# Side-chain swaps in an antibody Fv designed against a Roseovarius DUF6894 protein

The starting design is an antibody Fv set against a helix and neighbouring loops of a DUF6894 family protein from Roseovarius. Nothing here has been assayed: all structures and effects on binding are a model's predictions.

Target sequence: MAHFYFDVNDGRKRSVDDYGVTYNIKDEAKQAAMRELSLIIRDDLPDGERANYVVTVRDETSTPIYVVMAAVMGESLLEYT

Starting design: VH: QVQLVQSGAEVKKPGSSVKVSCKASGGFTYYLRISWVRQAPGQGLEWMGWIKPSRDKTNYAQKFQGRVIITADESSNTAYMELNSLKSEDTAVYYCAKLSYLPSPDDPGSYGIALDIWGQGTMVTVSS VL: DIVLTQTPLSLPVSLGDQASISCRSSQSLLNSYGDTNLHWYLQKPGQSPKLLIYKVSDRFSGVPDRFSGSGSGTDFTLKISRVEAEDLGVYFCSQVLDLESVTFGAGTKLELK

Numbering is sequential along each chain, and antibody residues are marked heavy or light. Heavy Tyr30 and Tyr31 lie around the target's Leu39 and Ile40, while heavy Arg33, Lys52, Arg55 and Lys57 meet an acidic patch formed by target Asp10, Asp43, Asp44 and Asp47. Heavy Tyr101 and Tyr111 cover target Leu39, and light Tyr33 and Asp35 engage target Arg42. Each candidate is compared with the reference, the best design so far.

## 1. Heavy 26 and 111

Phenylalanine in place of heavy Gly26 (CDR-H1) and tryptophan in place of heavy Tyr111 (CDR-H3), when placed in the reference, unfavorably shift predicted binding. Glycine grazes target Asp18 and Tyr19, whereas phenylalanine finds no lasting contact. Tryptophan keeps target Leu39 and adds Arg35, but the pose moves and heavy Val2 leaves target Tyr19. The added bulk may disturb the fit, though neither swap is isolated.

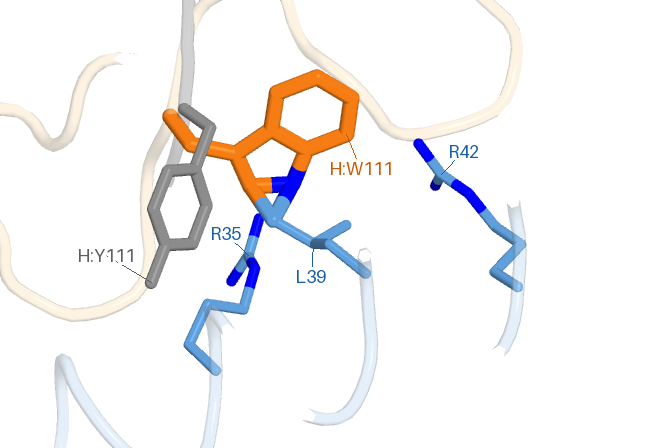
Tryptophan (orange) in place of heavy Tyr111 (gray) near target Arg35, Leu39 and Arg42 (blue), with the old binder overlaid on the new pose. Here and below, any dashes link polar atoms that lie close in one sampled model; a bond that most other predictions lack is treated as absent in the text.

## 2. Heavy 30 and 111

For this binder, glutamine in place of heavy Tyr30 (CDR-H1) with leucine in place of heavy Tyr111 is predicted to hinder binding. Tyr30 rests against target Val8, Ser15 and Ile40 and hydrogen-bonds to Asp10 and Asp44. The candidate cannot be placed reliably, so its contacts are unknown. Giving up both rings plausibly removes too much contact surface.

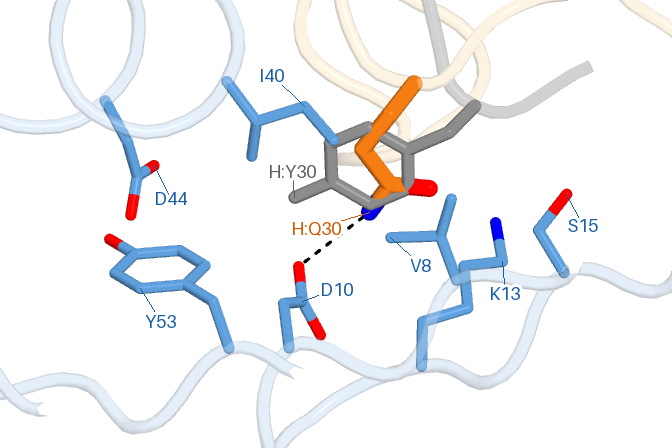
Glutamine in place of heavy Tyr30, with target Val8, Asp10, Ser15, Ile40 and Asp44.

## 3. Heavy 31 and light 33

Should tryptophan in place of heavy Tyr31 (CDR-H1) and methionine in place of light Tyr33 (CDR-L1) be adopted, the target is expected to be held more weakly. Heavy Tyr31 lies along target Glu36, Leu39 and Ile40, hydrogen-bonding to the helix backbone, and light Tyr33 leans on target Arg42. No dependable pose emerges, and either swap could be responsible.

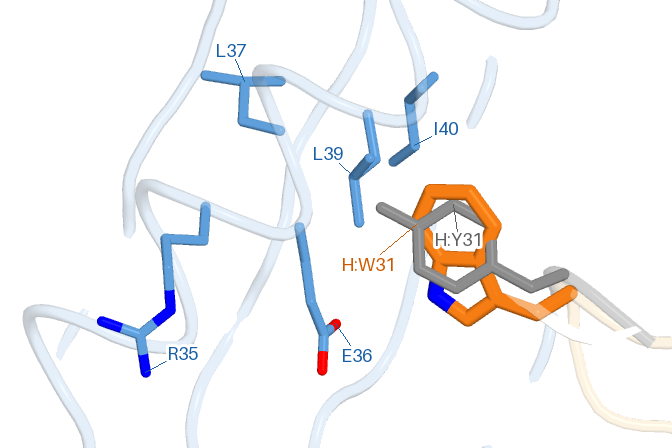
Tryptophan in place of heavy Tyr31, with target Glu36, Leu39 and Ile40.

## 4. Heavy 52 and light 33

Glutamate in place of heavy Lys52 (CDR-H2), together with methionine in place of light Tyr33, shifts predicted binding very unfavorably. The lysine forms salt bridges with target Asp43 and Asp44, which a glutamate would be expected to repel. That could explain the large loss, but the pose is uncertain and the methionine may contribute.

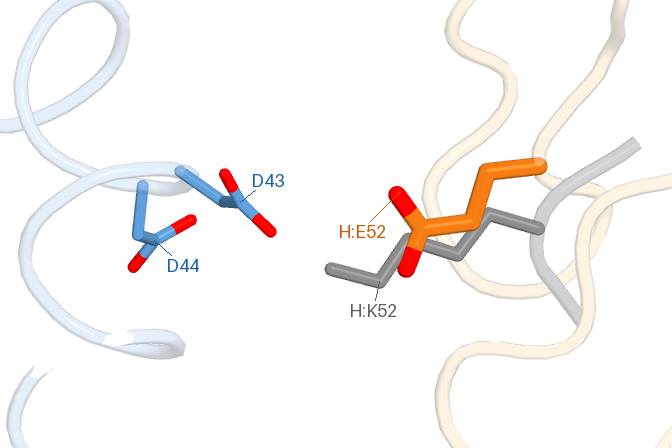
Glutamate in place of heavy Lys52, with target Asp43 and Asp44.

## 5. Light 33

For this binder, arginine in place of light Tyr33 hinders modelled binding. It still lies against target Arg42, but brings positive charge beside positive charge. Repulsion is the likely cost, whereas the neutral tyrosine ring offers a surface that suits an arginine.

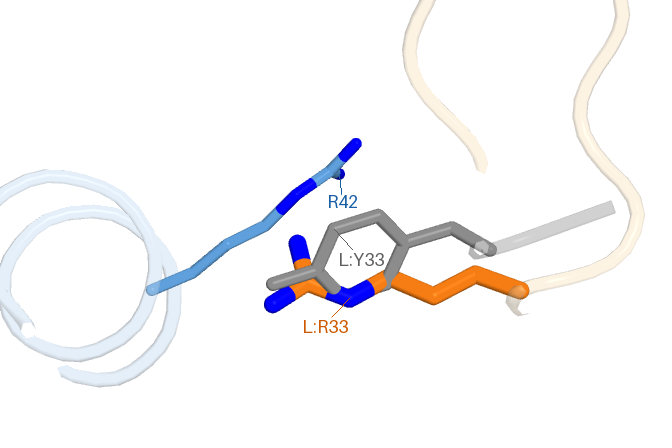
Arginine in place of light Tyr33, with target Arg42.

## 6. Heavy 31

Should tryptophan in place of heavy Tyr31 be adopted alone, the target is predicted to be held about equally tightly. The larger ring keeps target Glu36, Leu39 and Ile40, hydrogen-bonds to Glu36 and reaches Asp43. Losses elsewhere, including the bridge from heavy Arg55 to target Asp44, may offset this. The reference stands, and suspicion in candidate 3 moves toward the methionine.

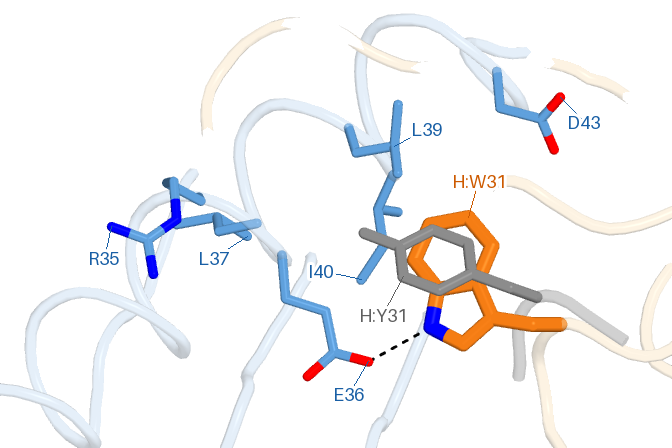
Tryptophan in place of heavy Tyr31, with target Glu36, Leu39, Ile40 and Asp43.

## 7. Heavy 26 and 103

Tyrosine in place of heavy Gly26 and glutamate in place of heavy Pro103 (CDR-H3), when placed in the reference, favorably shift predicted binding. The tyrosine settles against target Asp18 and Tyr19, and the heavy Gly27 backbone gains a hydrogen bond to Asp18. The glutamate pairs with target Arg35, where proline had no lasting contact. Either extension of the interface could supply the gain, and both enter the reference.

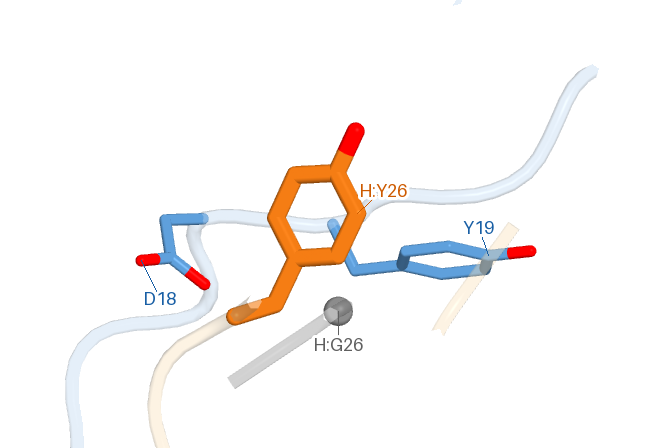
Tyrosine in place of heavy Gly26, with target Asp18 and Tyr19.

## 8. Heavy 30 and 52

For this binder, leucine in place of heavy Tyr30 with arginine in place of heavy Lys52 is predicted to hinder binding. Leucine keeps only target Val8 and Ser15, and has no hydroxyl for Asp10 or Asp44. Arginine bridges to target Asp44 but misses Asp43, and light Asp35 loses target Arg42. Preserving greasiness and charge seems insufficient for this pair.

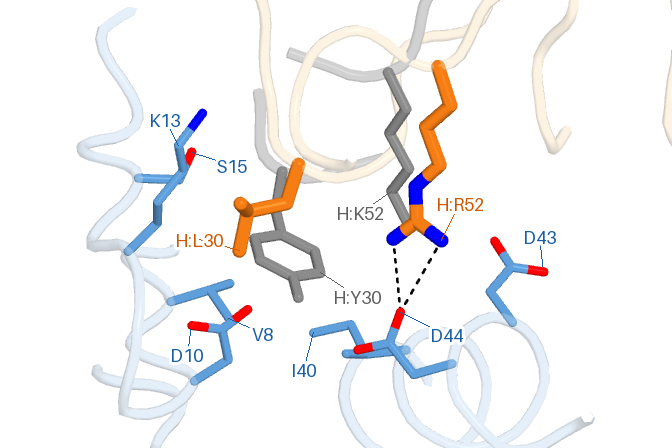
Leucine in place of heavy Tyr30 and arginine in place of heavy Lys52, with target Val8, Asp10, Ser15, Asp43 and Asp44.

## 9. Heavy 52 and 103

Should asparagine in place of heavy Lys52 and aspartate in place of heavy Glu103 be adopted, the target is expected to be held more weakly. Neutral asparagine gives up target Asp43 and Asp44, and aspartate, perhaps too short, loses target Arg35. Heavy Arg55 picks up target Asp43, apparently without making up the difference.

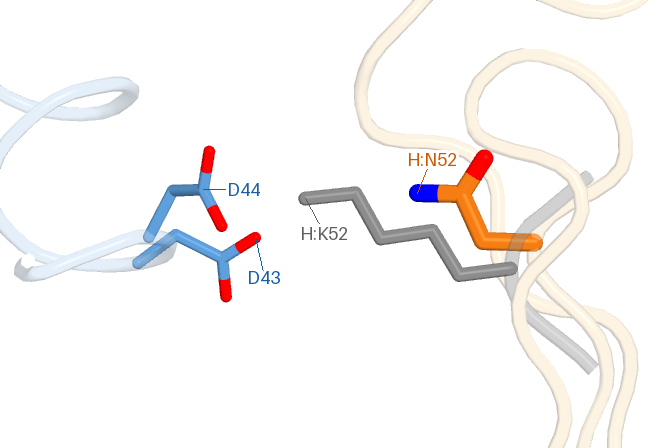
Asparagine in place of heavy Lys52, with target Asp43 and Asp44.

## 10. Light 33

Tryptophan in place of light Tyr33 leaves predicted binding about where it was. It rests against target Arg42 as tyrosine does, suggesting that either electron-rich ring suits the cation. The reference keeps tyrosine.

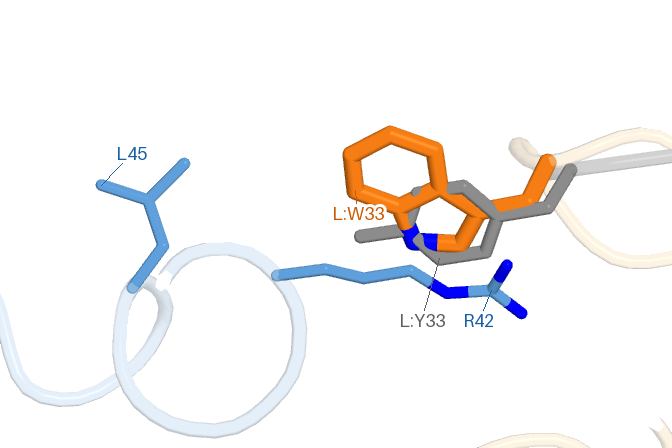
Tryptophan in place of light Tyr33, with target Arg42 and Leu45.

## 11. Heavy 26 and light 33

For this binder, phenylalanine in place of both heavy Tyr26 and light Tyr33 hinders modelled binding. Each swap removes only a hydroxyl. Light Phe33 keeps target Arg42, but heavy Phe26 leaves target Tyr19 and only brushes Asp18. Together with candidate 1, this suggests that the hydroxyl helps seat heavy 26, although a cost at light 33 remains possible.

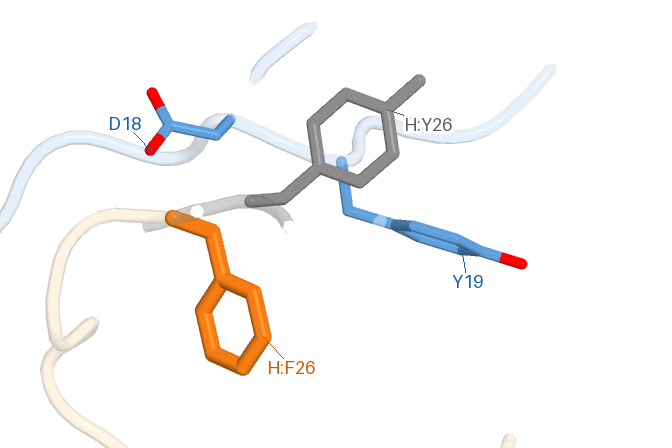
Phenylalanine in place of heavy Tyr26, with target Asp18 and Tyr19.

## 12. Heavy 109 and light 35

Should tyrosine in place of heavy Gly109 (CDR-H3) and glutamate in place of light Asp35 (CDR-L1) be adopted, the target is predicted to be held more tightly. The ring lies against target Arg35, which glycine hardly reaches, and the longer acid preserves the salt bridge to target Arg42. Their shares cannot be separated here, and both join the reference.

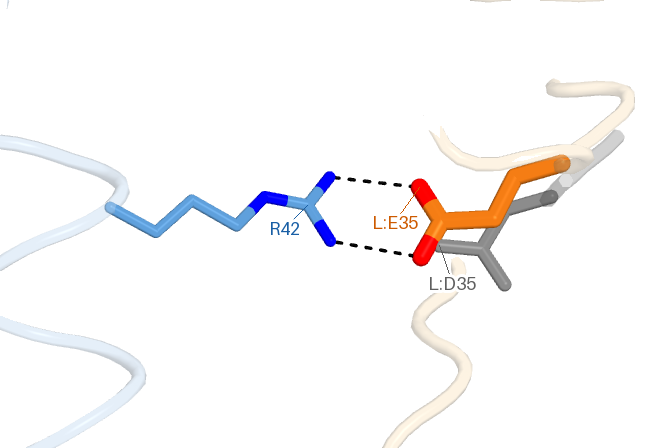
Glutamate in place of light Asp35, with target Arg42.

## 13. Heavy 31

Leucine in place of heavy Tyr31, when placed in the reference, favorably shifts predicted binding. In this background tyrosine contacts target Glu36 and Leu39, whereas leucine sits against Leu39, Ile40 and Asp43. A compact, branched side chain probably fits this nonpolar spot on the helix better than a ring. Leucine is carried forward.

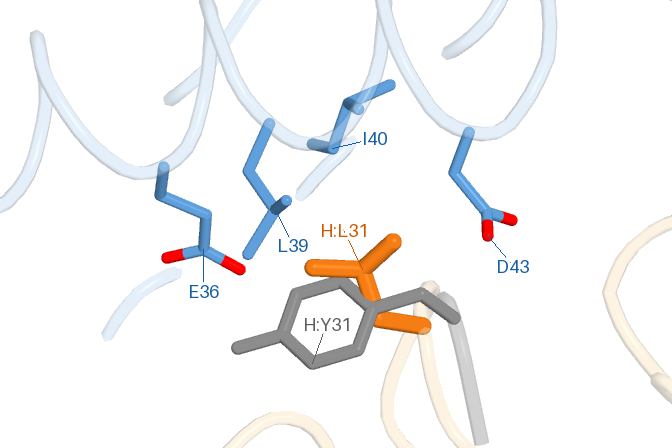
Leucine in place of heavy Tyr31, with target Glu36, Leu39, Ile40 and Asp43.

## 14. Heavy 31 and 103

For this binder, tyrosine in place of heavy Leu31 with proline in place of heavy Glu103 is predicted to hinder binding. Both restore starting residues. Tyrosine keeps target Leu39 and Ile40 and hydrogen-bonds to Glu36 but loses Asp43, while proline forfeits the bridge to target Arg35. Since reversing candidate 13 could suffice to explain the loss, the value of Glu103 stays unresolved.

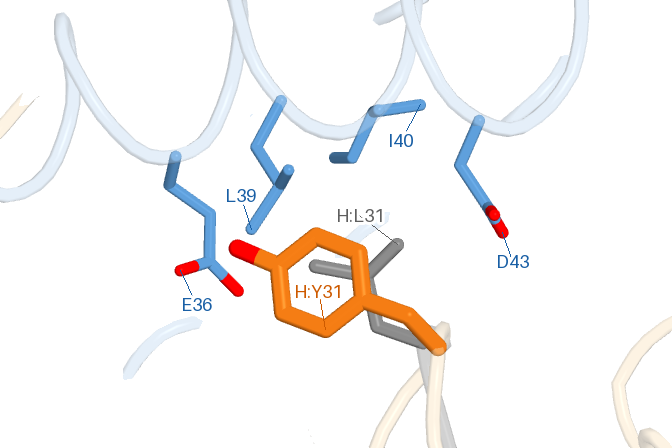
Tyrosine in place of heavy Leu31, with target Glu36, Leu39, Ile40 and Asp43.

## 15. Heavy 109

Should glycine in place of heavy Tyr109 be adopted, the target is expected to be held about equally tightly. The ring's contact with target Arg35 disappears, and heavy Lys57 no longer rests against target Asp47. The tyrosine thus appears dispensable in this background, though the reference retains it.

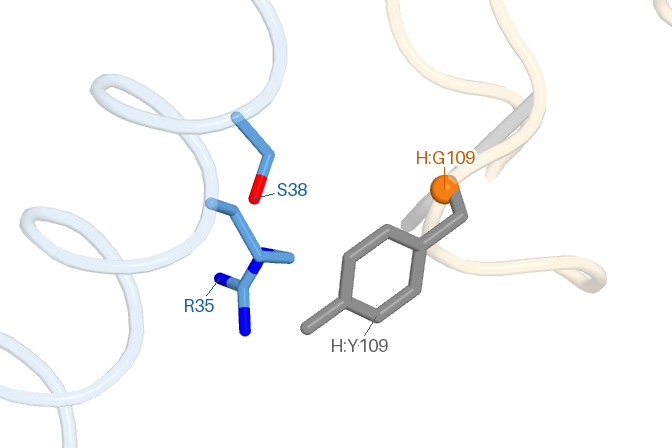
Glycine in place of heavy Tyr109, with target Arg35 and Ser38.

## 16. Heavy 109 and light 35

Glycine in place of heavy Tyr109 and asparagine in place of light Glu35 leave predicted binding essentially where it was. Glycine merely skims target Arg35, and asparagine trades the salt bridge with target Arg42 for a faint touch. The contacts do not explain why these positions improve the prediction in candidate 12 yet matter so little here. The reference is unchanged.

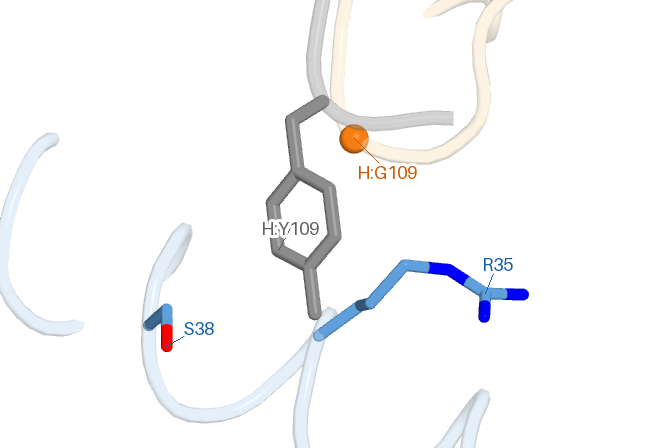
Glycine in place of heavy Tyr109, with target Arg35 and Ser38.

## 17. Heavy 52 and 111

For this binder, histidine in place of heavy Lys52 with valine in place of heavy Tyr111 greatly hinders modelled binding. The antibody takes a different pose. Histidine, short and mostly uncharged, loses target Asp43 and Asp44 and just grazes Glu36, while valine leaves target Leu39 for Gln31 and Arg35. Removing charge pairing and nonpolar cover together probably unseats the original arrangement.

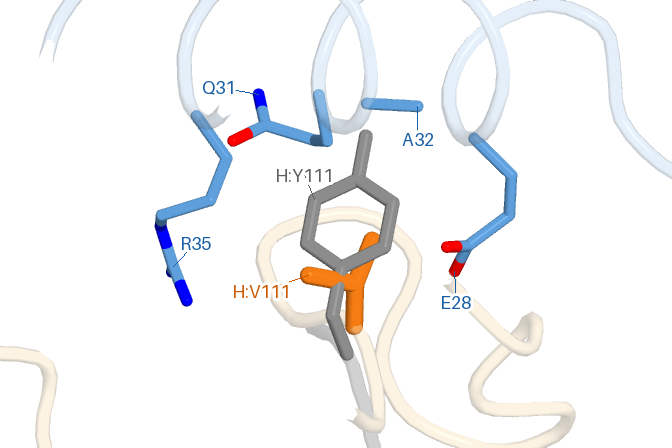
Valine in place of heavy Tyr111 near target Gln31 and Arg35, with the old binder overlaid on the new pose.

## 18. Heavy 55 and 113

Should lysine in place of heavy Arg55 (CDR-H2) and arginine in place of heavy Ile113 (CDR-H3) be adopted, the target is predicted to be held about equally tightly. Lysine reproduces both the bridge to target Asp44 and the proximity to positively charged Arg12. The new arginine approaches target Arg42, which isoleucine scarcely meets, and heavy Ser54 loses its backbone hydrogen bond to target Lys13. Any repulsion seems small or offset. Neither swap is kept.

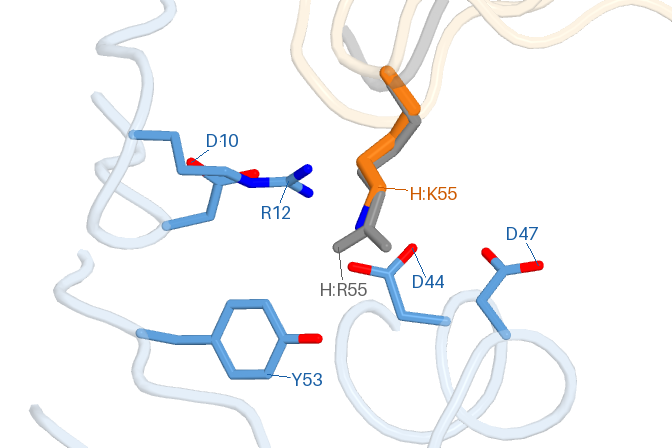
Lysine in place of heavy Arg55, with target Asp10, Arg12, Asp44 and Asp47.

## The final design and what the target wants

The best design overall is candidate 13, which differs from the start at heavy Tyr26, Leu31, Glu103 and Tyr109 and light Glu35. Its interface is confidently modelled, and its predicted binding is far better than that of the start.

Final design: VH: QVQLVQSGAEVKKPGSSVKVSCKASYGFTYLLRISWVRQAPGQGLEWMGWIKPSRDKTNYAQKFQGRVIITADESSNTAYMELNSLKSEDTAVYYCAKLSYLESPDDPYSYGIALDIWGQGTMVTVSS VL: DIVLTQTPLSLPVSLGDQASISCRSSQSLLNSYGETNLHWYLQKPGQSPKLLIYKVSDRFSGVPDRFSGSGSGTDFTLKISRVEAEDLGVYFCSQVLDLESVTFGAGTKLELK

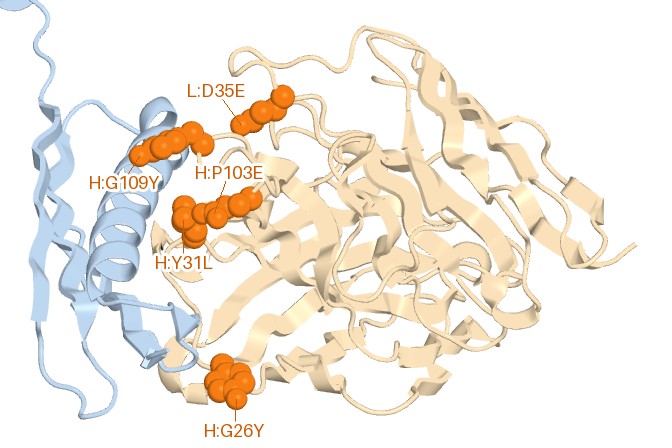
The final complex, with the target in pale blue, the binder in pale orange and side chains that differ from the start as orange spheres.

The predictions favor nonpolar cover on target Leu39 and Ile40, surrounded by complementary charges. Leucine at heavy 31 has the clearest support, as a gain from a lone swap. Tyrosine is favored at heavy 30, combining packing with hydrogen bonds to target Asp10 and Asp44, and at heavy 111, over target Leu39. Lysine at heavy 52 spans target Asp43 and Asp44. Every candidate altering heavy 30, 52 or 111 fares worse, though always with a second swap present.

Toward the edges, the predictions favor tyrosine at heavy 26 against target Asp18 and Tyr19, accompanied by glutamate at heavy 103 for target Arg35. Target Arg42 accepts tyrosine or tryptophan at light 33, while heavy 55, heavy 109 and light 35 appear more forgiving.

They disfavor arginine at light 33 and, on evidence from paired swaps, methionine there, phenylalanine at heavy 26, and an acidic or neutral side chain at heavy 52.